Mutations in an antibody Fv designed against the autoproteolytic subunit of DNA polymerase V

The starting design is an antibody Fv that sits across strands and adjoining loops of the autoproteolytic subunit of bacterial translesion error-prone DNA polymerase V. All structures and binding effects described here are computed, and none is measured. Numbering runs sequentially along each chain and follows no antibody scheme.

Target sequence: MDKILDLNDLVIKHPQATFFVRVSGNSMINAGIKDGDILVIDKSLEPVEGKIVIANVDGEFVLKRIRKKGGKLYLYPENSDFNPIEIKEGMECEIWGVVTYVIHTIL

Starting design: VH: EVQLVESGGGLVQPGGSLRLSCAASGFTFDPSPSHWVRQAPGKGLEWVASIFMQVVFPYYADSVKGRFTISADTSKNTAYLQMNSLRAEDTAVYYCARPGLIGSRRRRYWGQGTLVTVSS VL: DIQMTQSPSSLSASVGDRVTITCRASQSIYKYLAWYQQKPGKAPKLLIYSADNLQSGVPSRFSGSRSGTDFTLTISSLQPEDFATYYCQQRRFRHRTFGQGTKVEIK

This is the structural model for those sequences.
């Protein structure tokens, strides 16, 4: 007999560190994140290259992908209309949480 | 030129409602956060609410939580503040503010403010 | 909630004076502190972001510094256009708290 899949069990690995937010606009469209999607965010995960994160950069929150390029670290928009942010030595960048799932409504 | 225009202020009786708008123009297509800050006559600046336009993630000062709702329409580059159950202590000039993301300059933009008066 | 305590609440000074304003955070905010100038009837103007970074177009007589949770705005040689009210604001936490303000008046 197949076990009934519980979405909370699937996406919530660290309950005290897991949050859900709704996406507004298409600033991350090239990552398959669309207006109205729900993001699952885990604040306990290590923010490594390739992950999509919510970060505080010099006092402003942003949603970007972490990229390493030419030995430098960037926060990349997944939309060609916007510019990446280079994380330079001495900048204040605090990762608030790592995006683990996108819940997209097809209907 | 970058511009923020507040609207919707006015005179309202206690218990009433108002909706403020902050329309942005001249920005590049950068979904930056929107902030509301108020200043009562003769008083200092008080942060009221913020919304991060990439996600629907609103935050409120304790003094307005449950009465005010911040929202945004990214397609219109506009943020809104719905103010319900207004009290005399909500009387203030309401400013909207947004960061600029033009290179590394870290510019901040402020509207000129809209006056809300809550009085019998 | 985080408290931002500004001092002094007001001061009188002459043109050419060195002016120092302090702001203390009730808990660590790293460098996520901004300084604003406000003149009567006008919106606030950003002077310093991330504790010690001068906003573009702001005169070099303005500077910011940090020691732990204590932050300082310094005006090295006060000019007539600097008579205004100054505010600090923390930006580390989502509740973006302002200090009470410091009014700088003509002596």
């Amino acid at each position: 007999m197949d076990k009934i899949l519980d979405l909370n069990d699937l996406v919530i690995k660290h309950p005290q560190a897991t949050f859900f937010v709704r996406v507004s606009g298409n600033s991350m469209i090239n990552a398959g994140i669309k207006d109205g999607d729900i993001l699952v965010i885990d604040k306990s995960l290590e923010p490594v290259e390739g992950k999509i994160v919510i970060a505080n950069v010099d006092g402003e929150f942003v949603l970007k992908r972490i990229r390493k390029k030419g030995g430098k670290l960037y926060l990349y928009p997944e939309n060609s209309d916007f510019n990446p942010i280079e994380i330079k030595e001495g900048m204040e960048c605090e990762i608030w949480g790592v995006v683990t799932y996108v819940i997209h409504t097809i209907l | 030129e970058v511009q923020l225009v507040e609207s919707g202020g006015g005179l309202v009786q206690p218990g009433g409602s108002l909706r403020l708008s902050c329309a942005a123009s001249g920005f590049t297509f950068d979904p930056s956060p929107s902030h509301w800050v108020r200043q009562a006559p003769g008083k200092g600046l008080e942060w009221v609410a913020s919304i991060f336009m990439q996600v629907v993630f609103p935050y409120y000062a304790d003094s307005v939580k449950g009465r005010f709702t911040i929202s945004a329409d990214t397609s219109k580059n506009t943020a809104y503040l719905q103010m319900n159950s207004l009290r005399a202590e909500d009387t203030a000039v309401y400013y909207c503010a947004r960061p600029g993301l033009i290179g590394s300059r870290r510019r901040r933009y402020w509207g000129q403010g809209t006056l809300v008066t809550v009085s019998s | 909630d985080i408290q931002m305590t500004q001092s002094p609440s007001s001061l009188s000074a002459s043109v050419g004076d060195r002016v120092t304003i302090t702001c203390r955070a009730s808990q660590s905010i790293y460098k996520y502190l901004a300084w604003y100038q406000q003149k009567p009837g006008k919106a606030p103007k950003l002077l310093i972001y991330s504790a010690d970074n001068l906003q573009s177009g702001v005169p070099s007589r303005f500077s910011g510094s940090r020691s732990g949770t204590d932050f300082t705005l310094t005006i090295s040689s006060l000019q007539p256009e600097d008579f205004a009210t100054y505010y600090c604001q923390q930006r580390r936490f989502r509740h973006r708290t302002f200090g009470q303000g410091t009014k700088v008046e003509i002596k």

In CDR-H2, VH Q54 and V56 form backbone hydrogen bonds with target S24 and R22, while VH F52 and F57 cover hydrophobic side chains. VH F29, D30 and P31 gather around target F82. Target E60 takes a hydrogen bond from VH H35 and salt bridges from VH R108 and VL R96. VL Y32 lies against target N56, D58, G59, E92 and E94. Each mutant is made from, and compared with, the best design so far, called the incumbent.

VH H35R leaves the predicted hold on the target far looser than that of the starting design. The histidine hydrogen-bonds to target E60, whereas the mutant has no reliable placement. Although arginine complements the charge of glutamate, it may be too long for a site that two arginines already serve.

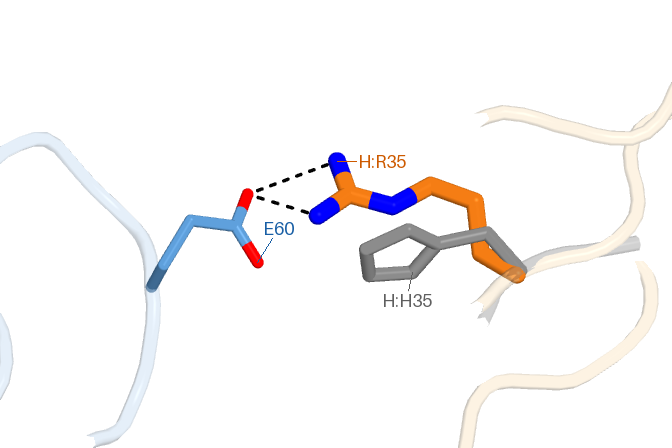
VH H35R is shown beside target E60, with the old side chain gray, the new one orange and the target blue. Dashes in these pictures mark polar contacts in a single prediction; the discussion ignores those that don't recur across predictions.

Owing to VH D30W and V56N, the modeled complex weakens greatly. Beforehand, VH D30 rests on target F82, and VH V56 both pairs backbones with target R22 and packs against it. The mutant's contacts are uncertain. Tryptophan may crowd the first site, or asparagine may support the extended backbone less well than valine, but this pair does not separate the effects.

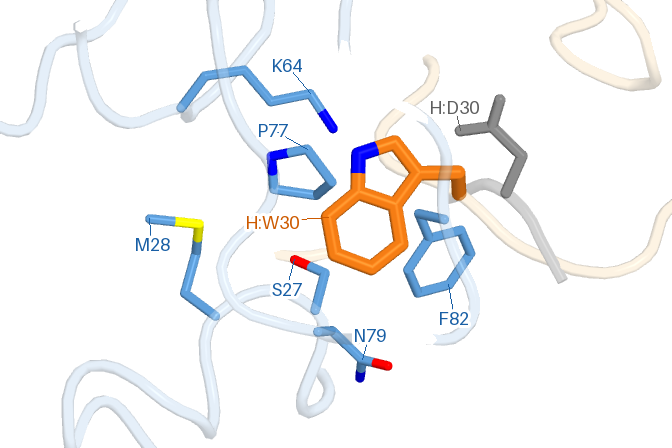
VH D30W is overlaid on the earlier design's pose, near target S27, K64, P77 and F82.

The modeled complex suggests that VH D30T with VL Y32G loosens binding sharply. No dependable arrangement emerges. Glycine removes a ring that covers a broad target patch, which is a plausible cost, although the threonine next to target F82 may also contribute.

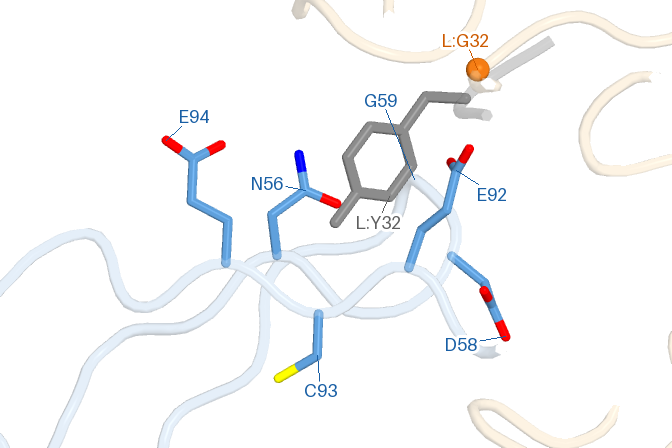
VL Y32G is shown with target N56, D58, G59 and E92 to E94.

Bearing VL Y32F, the Fv is predicted to bind more strongly, and this mutant becomes the incumbent. The tyrosine's hydrogen bonds to the backbone of target N56, E92 and E94 disappear, yet phenylalanine keeps the packing and adds target C93. VL Y30 also comes to rest on target E94. The hydroxyl may not repay the cost of shedding its water, or the ring may seat better without it.

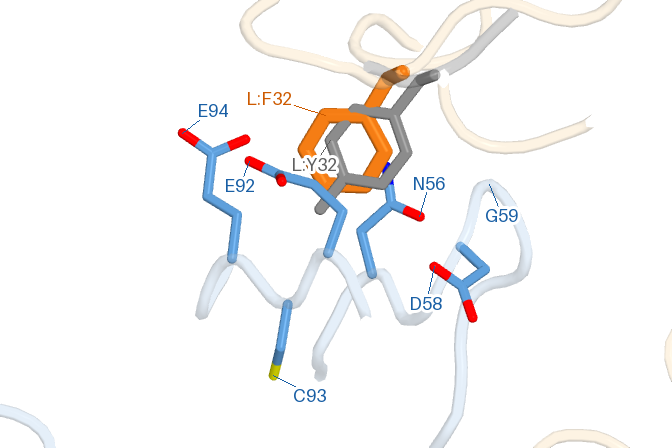
VL Y32F is shown among target N56, D58, G59 and E92 to E94.

VH Y59R leaves the computed grip far looser than the incumbent's. Neither side chain touches the target steadily, so direct contacts do not explain the result. Elsewhere, VH R108 trades its salt bridge with target E60 for a hydrogen bond to the backbone of target D58, suggesting an indirect disturbance of the charge pairing.

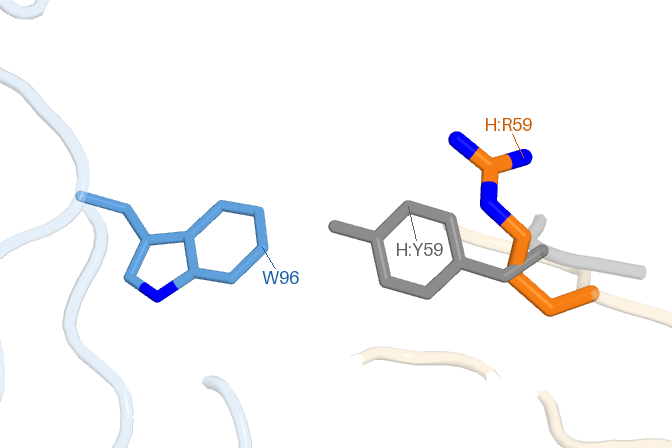
VH Y59R is shown with target W96.

With VH Q54I and F57I together, the predicted complex weakens greatly. Besides its backbone pairing, VH Q54 hydrogen-bonds to target S27 and the backbone of target L63, while VH F57 covers target V21 and W96. The mutant cannot be placed with confidence. Isoleucine offers neither a polar tip nor a flat ring, so either mutation could be responsible.

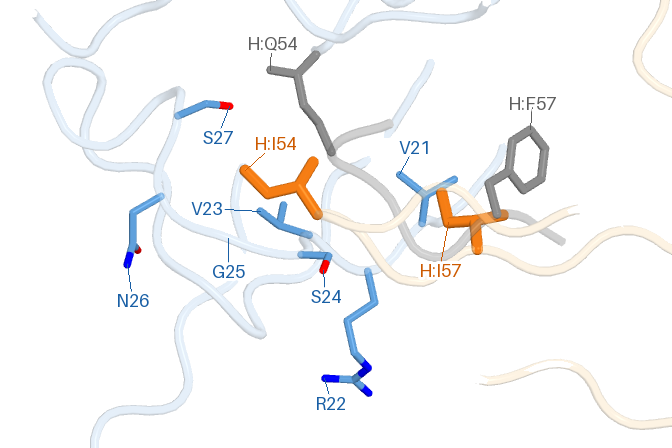
VH Q54I and F57I are overlaid on the earlier design's pose, along target V21 to S27.

Modeling suggests that VH I102V with VL S50H greatly loosens binding. In the incumbent, VH I102 nestles against target V57, E60, V62 and I85, and VL S50 hydrogen-bonds to target D58. The new contacts are unresolved. Valine may underfill the largely hydrophobic patch, and histidine may be too bulky to replace serine.

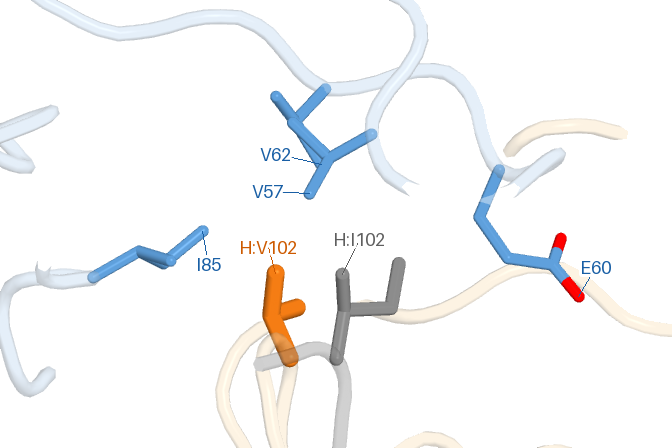
VH I102V is shown with target V57, E60, V62 and I85.

Bearing VL F32Q, the Fv is expected to bind far less strongly. The ring's broad contact gives way to an ill-defined complex. Glutamine can form hydrogen bonds, but its flexible chain probably cannot reproduce a flat packing surface.

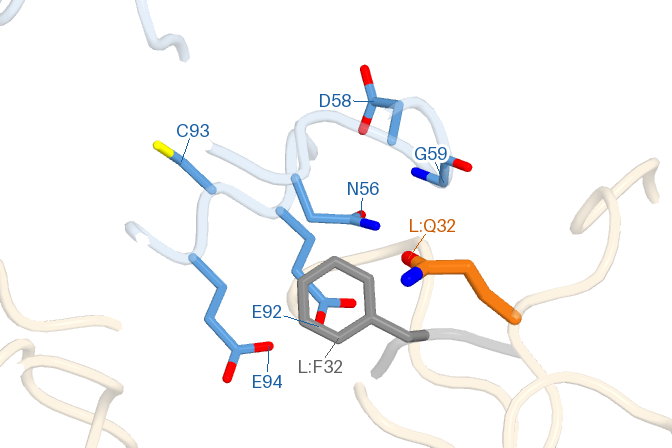
VL F32Q is shown beside target N56, D58, G59 and E92 to E94.

VL F32D leaves the predicted hold far looser, and the Fv finds no settled position. Aspartate removes the ring and would bring a negative charge close to target D58, E92 and E94, so repulsion may compound the lost packing.

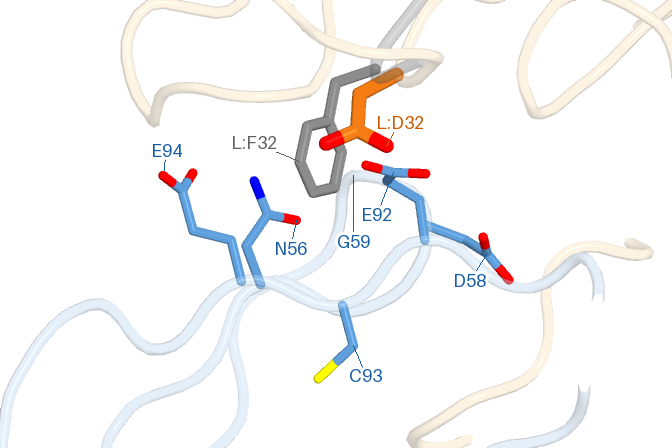
VL F32D is overlaid on the earlier design's pose, near target N56, D58, E92 and E94.

Owing to VH R106Y and VL F32N, the computed complex weakens greatly. VH R106 touches target D58 in the starting design but has no lasting contact in the incumbent, and the mutant's geometry is unreliable. Loss of the VL ring fits the preceding results, though a cost from the VH tyrosine cannot be excluded.

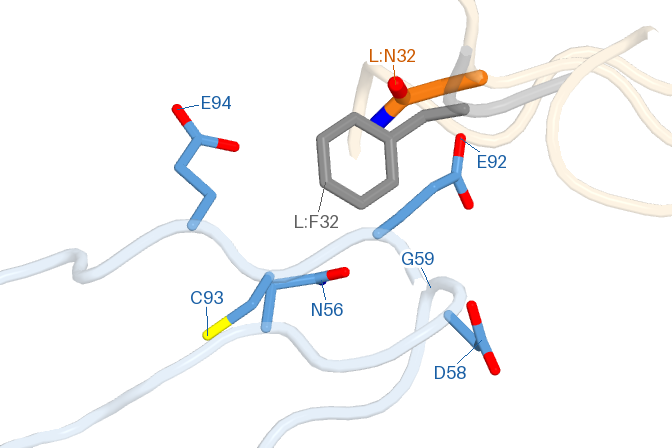
VL F32N is shown with target N56, D58, G59 and E92 to E94.

The model suggests that VH F57Y with VH I102F loosens binding severely. Both original residues meet mostly hydrophobic surfaces, and neither replacement can be located reliably. The added hydroxyl may be unwelcome near target V21 and W96, or phenylalanine may overfill the space by target V57, V62 and I85.

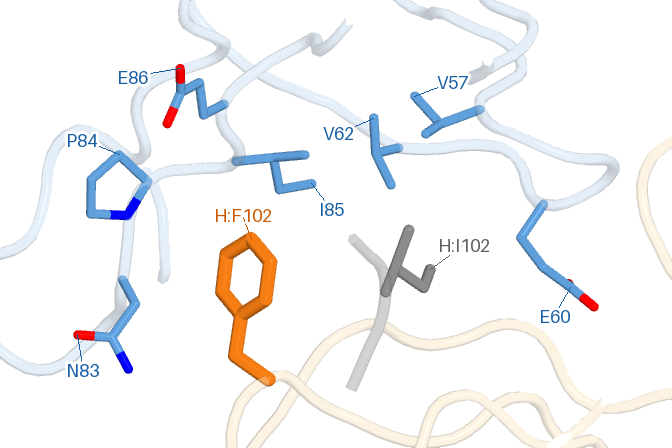
VH I102F is overlaid on the earlier design's pose, near target V57, E60, V62 and I85.

Carrying VH D30W alone, the Fv is predicted to bind far less strongly. Aspartate rests against target F82, but tryptophan yields no trustworthy arrangement, perhaps because of its bulk or the lost charge. In this background the mutation is therefore unfavorable even without VH V56N, whose own effect remains unknown.

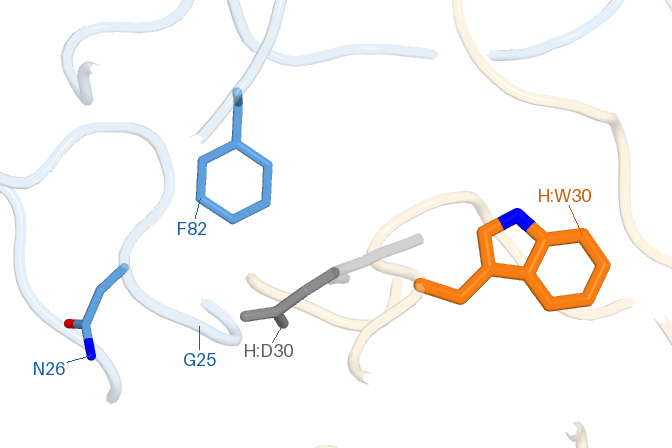
VH D30W is overlaid on the earlier design's pose, beside target G25, N26 and F82.

VL Y49V with VL R91T leaves the predicted hold tighter, and both mutations join VL Y32F in the incumbent. The framework valine touches target D58 as the tyrosine does, and threonine retains the backbone hydrogen bond to target N56 and the packing against target G59. VH P31 gains contact with target S27. Smaller side chains may let the Fv settle more comfortably, but the nearly unchanged contacts explain little, and neither mutation can be credited alone.

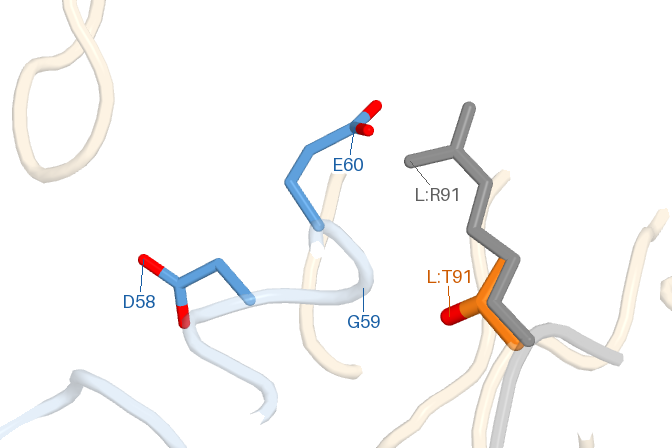
VL R91T is shown with target D58, G59 and E60.

Owing to VL F32T, the modeled complex weakens, though less than with glutamine or aspartate there. Threonine hydrogen-bonds to and touches target E92 but gives up the rest of the ring's patch. VL T91 and R92 lose their backbone bonds to target N56, and VH F57 leaves target V21. New packing of VH Q54 on target S27 and VH Y59 on target F61, plus a bond from VL K31 to the backbone of target G90, apparently fails to compensate.

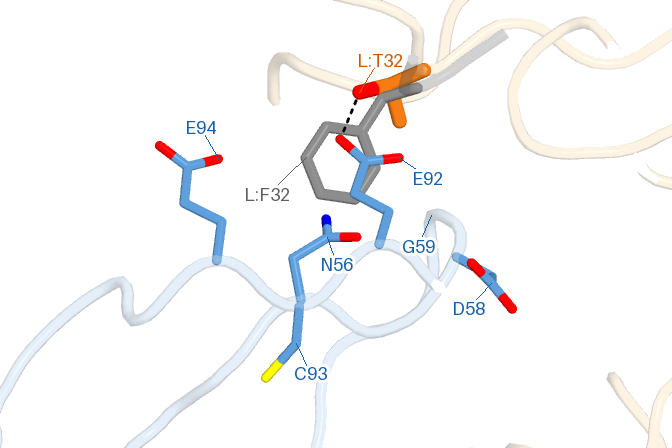
VL F32T is shown among target N56, D58, G59 and E92 to E94.

The modeled complex suggests that VH H35F greatly loosens binding. Phenylalanine cannot keep the hydrogen bond to target E60 and makes no persistent contact of its own. VL R96 also loses its salt bridge to that glutamate, and VH P31 parts from target S27. Together with the arginine result, this points to a need for a compact hydrogen-bonding side chain.

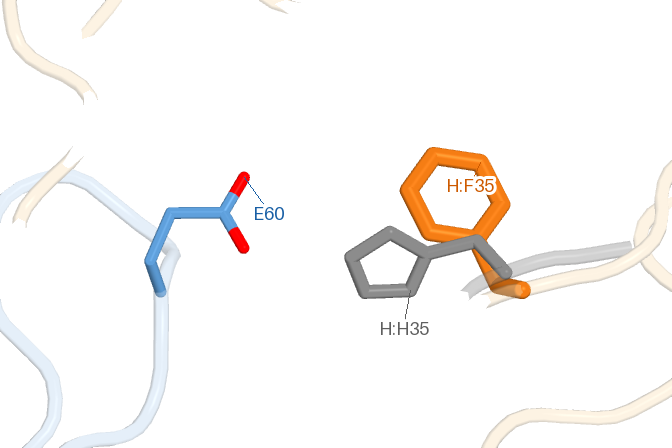
VH H35F is shown beside target E60.

The best design overall carries VL Y32F, Y49V and R91T, with VH unchanged. It is predicted to bind far better than the starting design, and its interface is modeled with moderate confidence.

Final design: VH: EVQLVESGGGLVQPGGSLRLSCAASGFTFDPSPSHWVRQAPGKGLEWVASIFMQVVFPYYADSVKGRFTISADTSKNTAYLQMNSLRAEDTAVYYCARPGLIGSRRRRYWGQGTLVTVSS VL: DIQMTQSPSSLSASVGDRVTITCRASQSIYKFLAWYQQKPGKAPKLLIVSADNLQSGVPSRFSGSRSGTDFTLTISSLQPEDFATYYCQQTRFRHRTFGQGTKVEIK

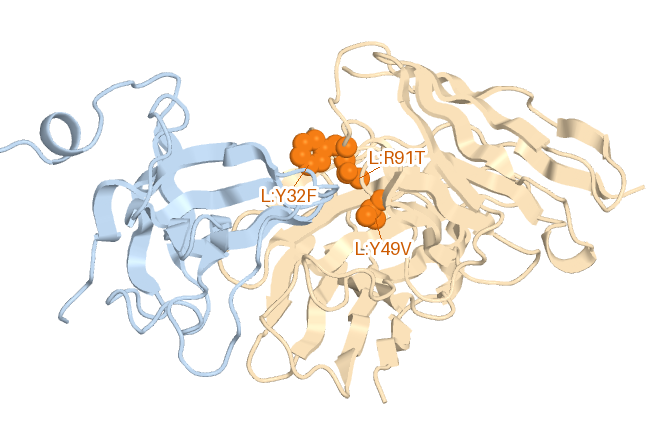
The final complex is shown with the target pale blue, the Fv pale orange and the side chains that differ from the start as orange spheres.

The predictions favor a binder that covers the target patch around N56, G59 and E92 to E94 with a flat, nonpolar ring at VL 32. Phenylalanine does better there than tyrosine, while nonaromatic polar or acidic replacements do worse. Target E60 appears best served by histidine at VH 35 with salt bridges from VH R108 and VL R96. An acidic surface does not, however, reward arginine everywhere: it is disfavored at VH 35 and 59, and threonine at VL 91 paired with valine at VL 49 is preferred to the original arginine and tyrosine.

The models also favor keeping aspartate over tryptophan at VH 30, where the final design touches target F82 and forms a salt bridge with target K64. On the weaker evidence of paired mutations, they support polar side chains at VH Q54 and VL S50, hydrophobic ones of the present size at VH V56, F57 and I102, and an intact backbone pairing with target R22 and S24. The changes to avoid are those that add bulk at fitted sites, disturb the partners of target E60 or trade broad ring packing for a local hydrogen bond.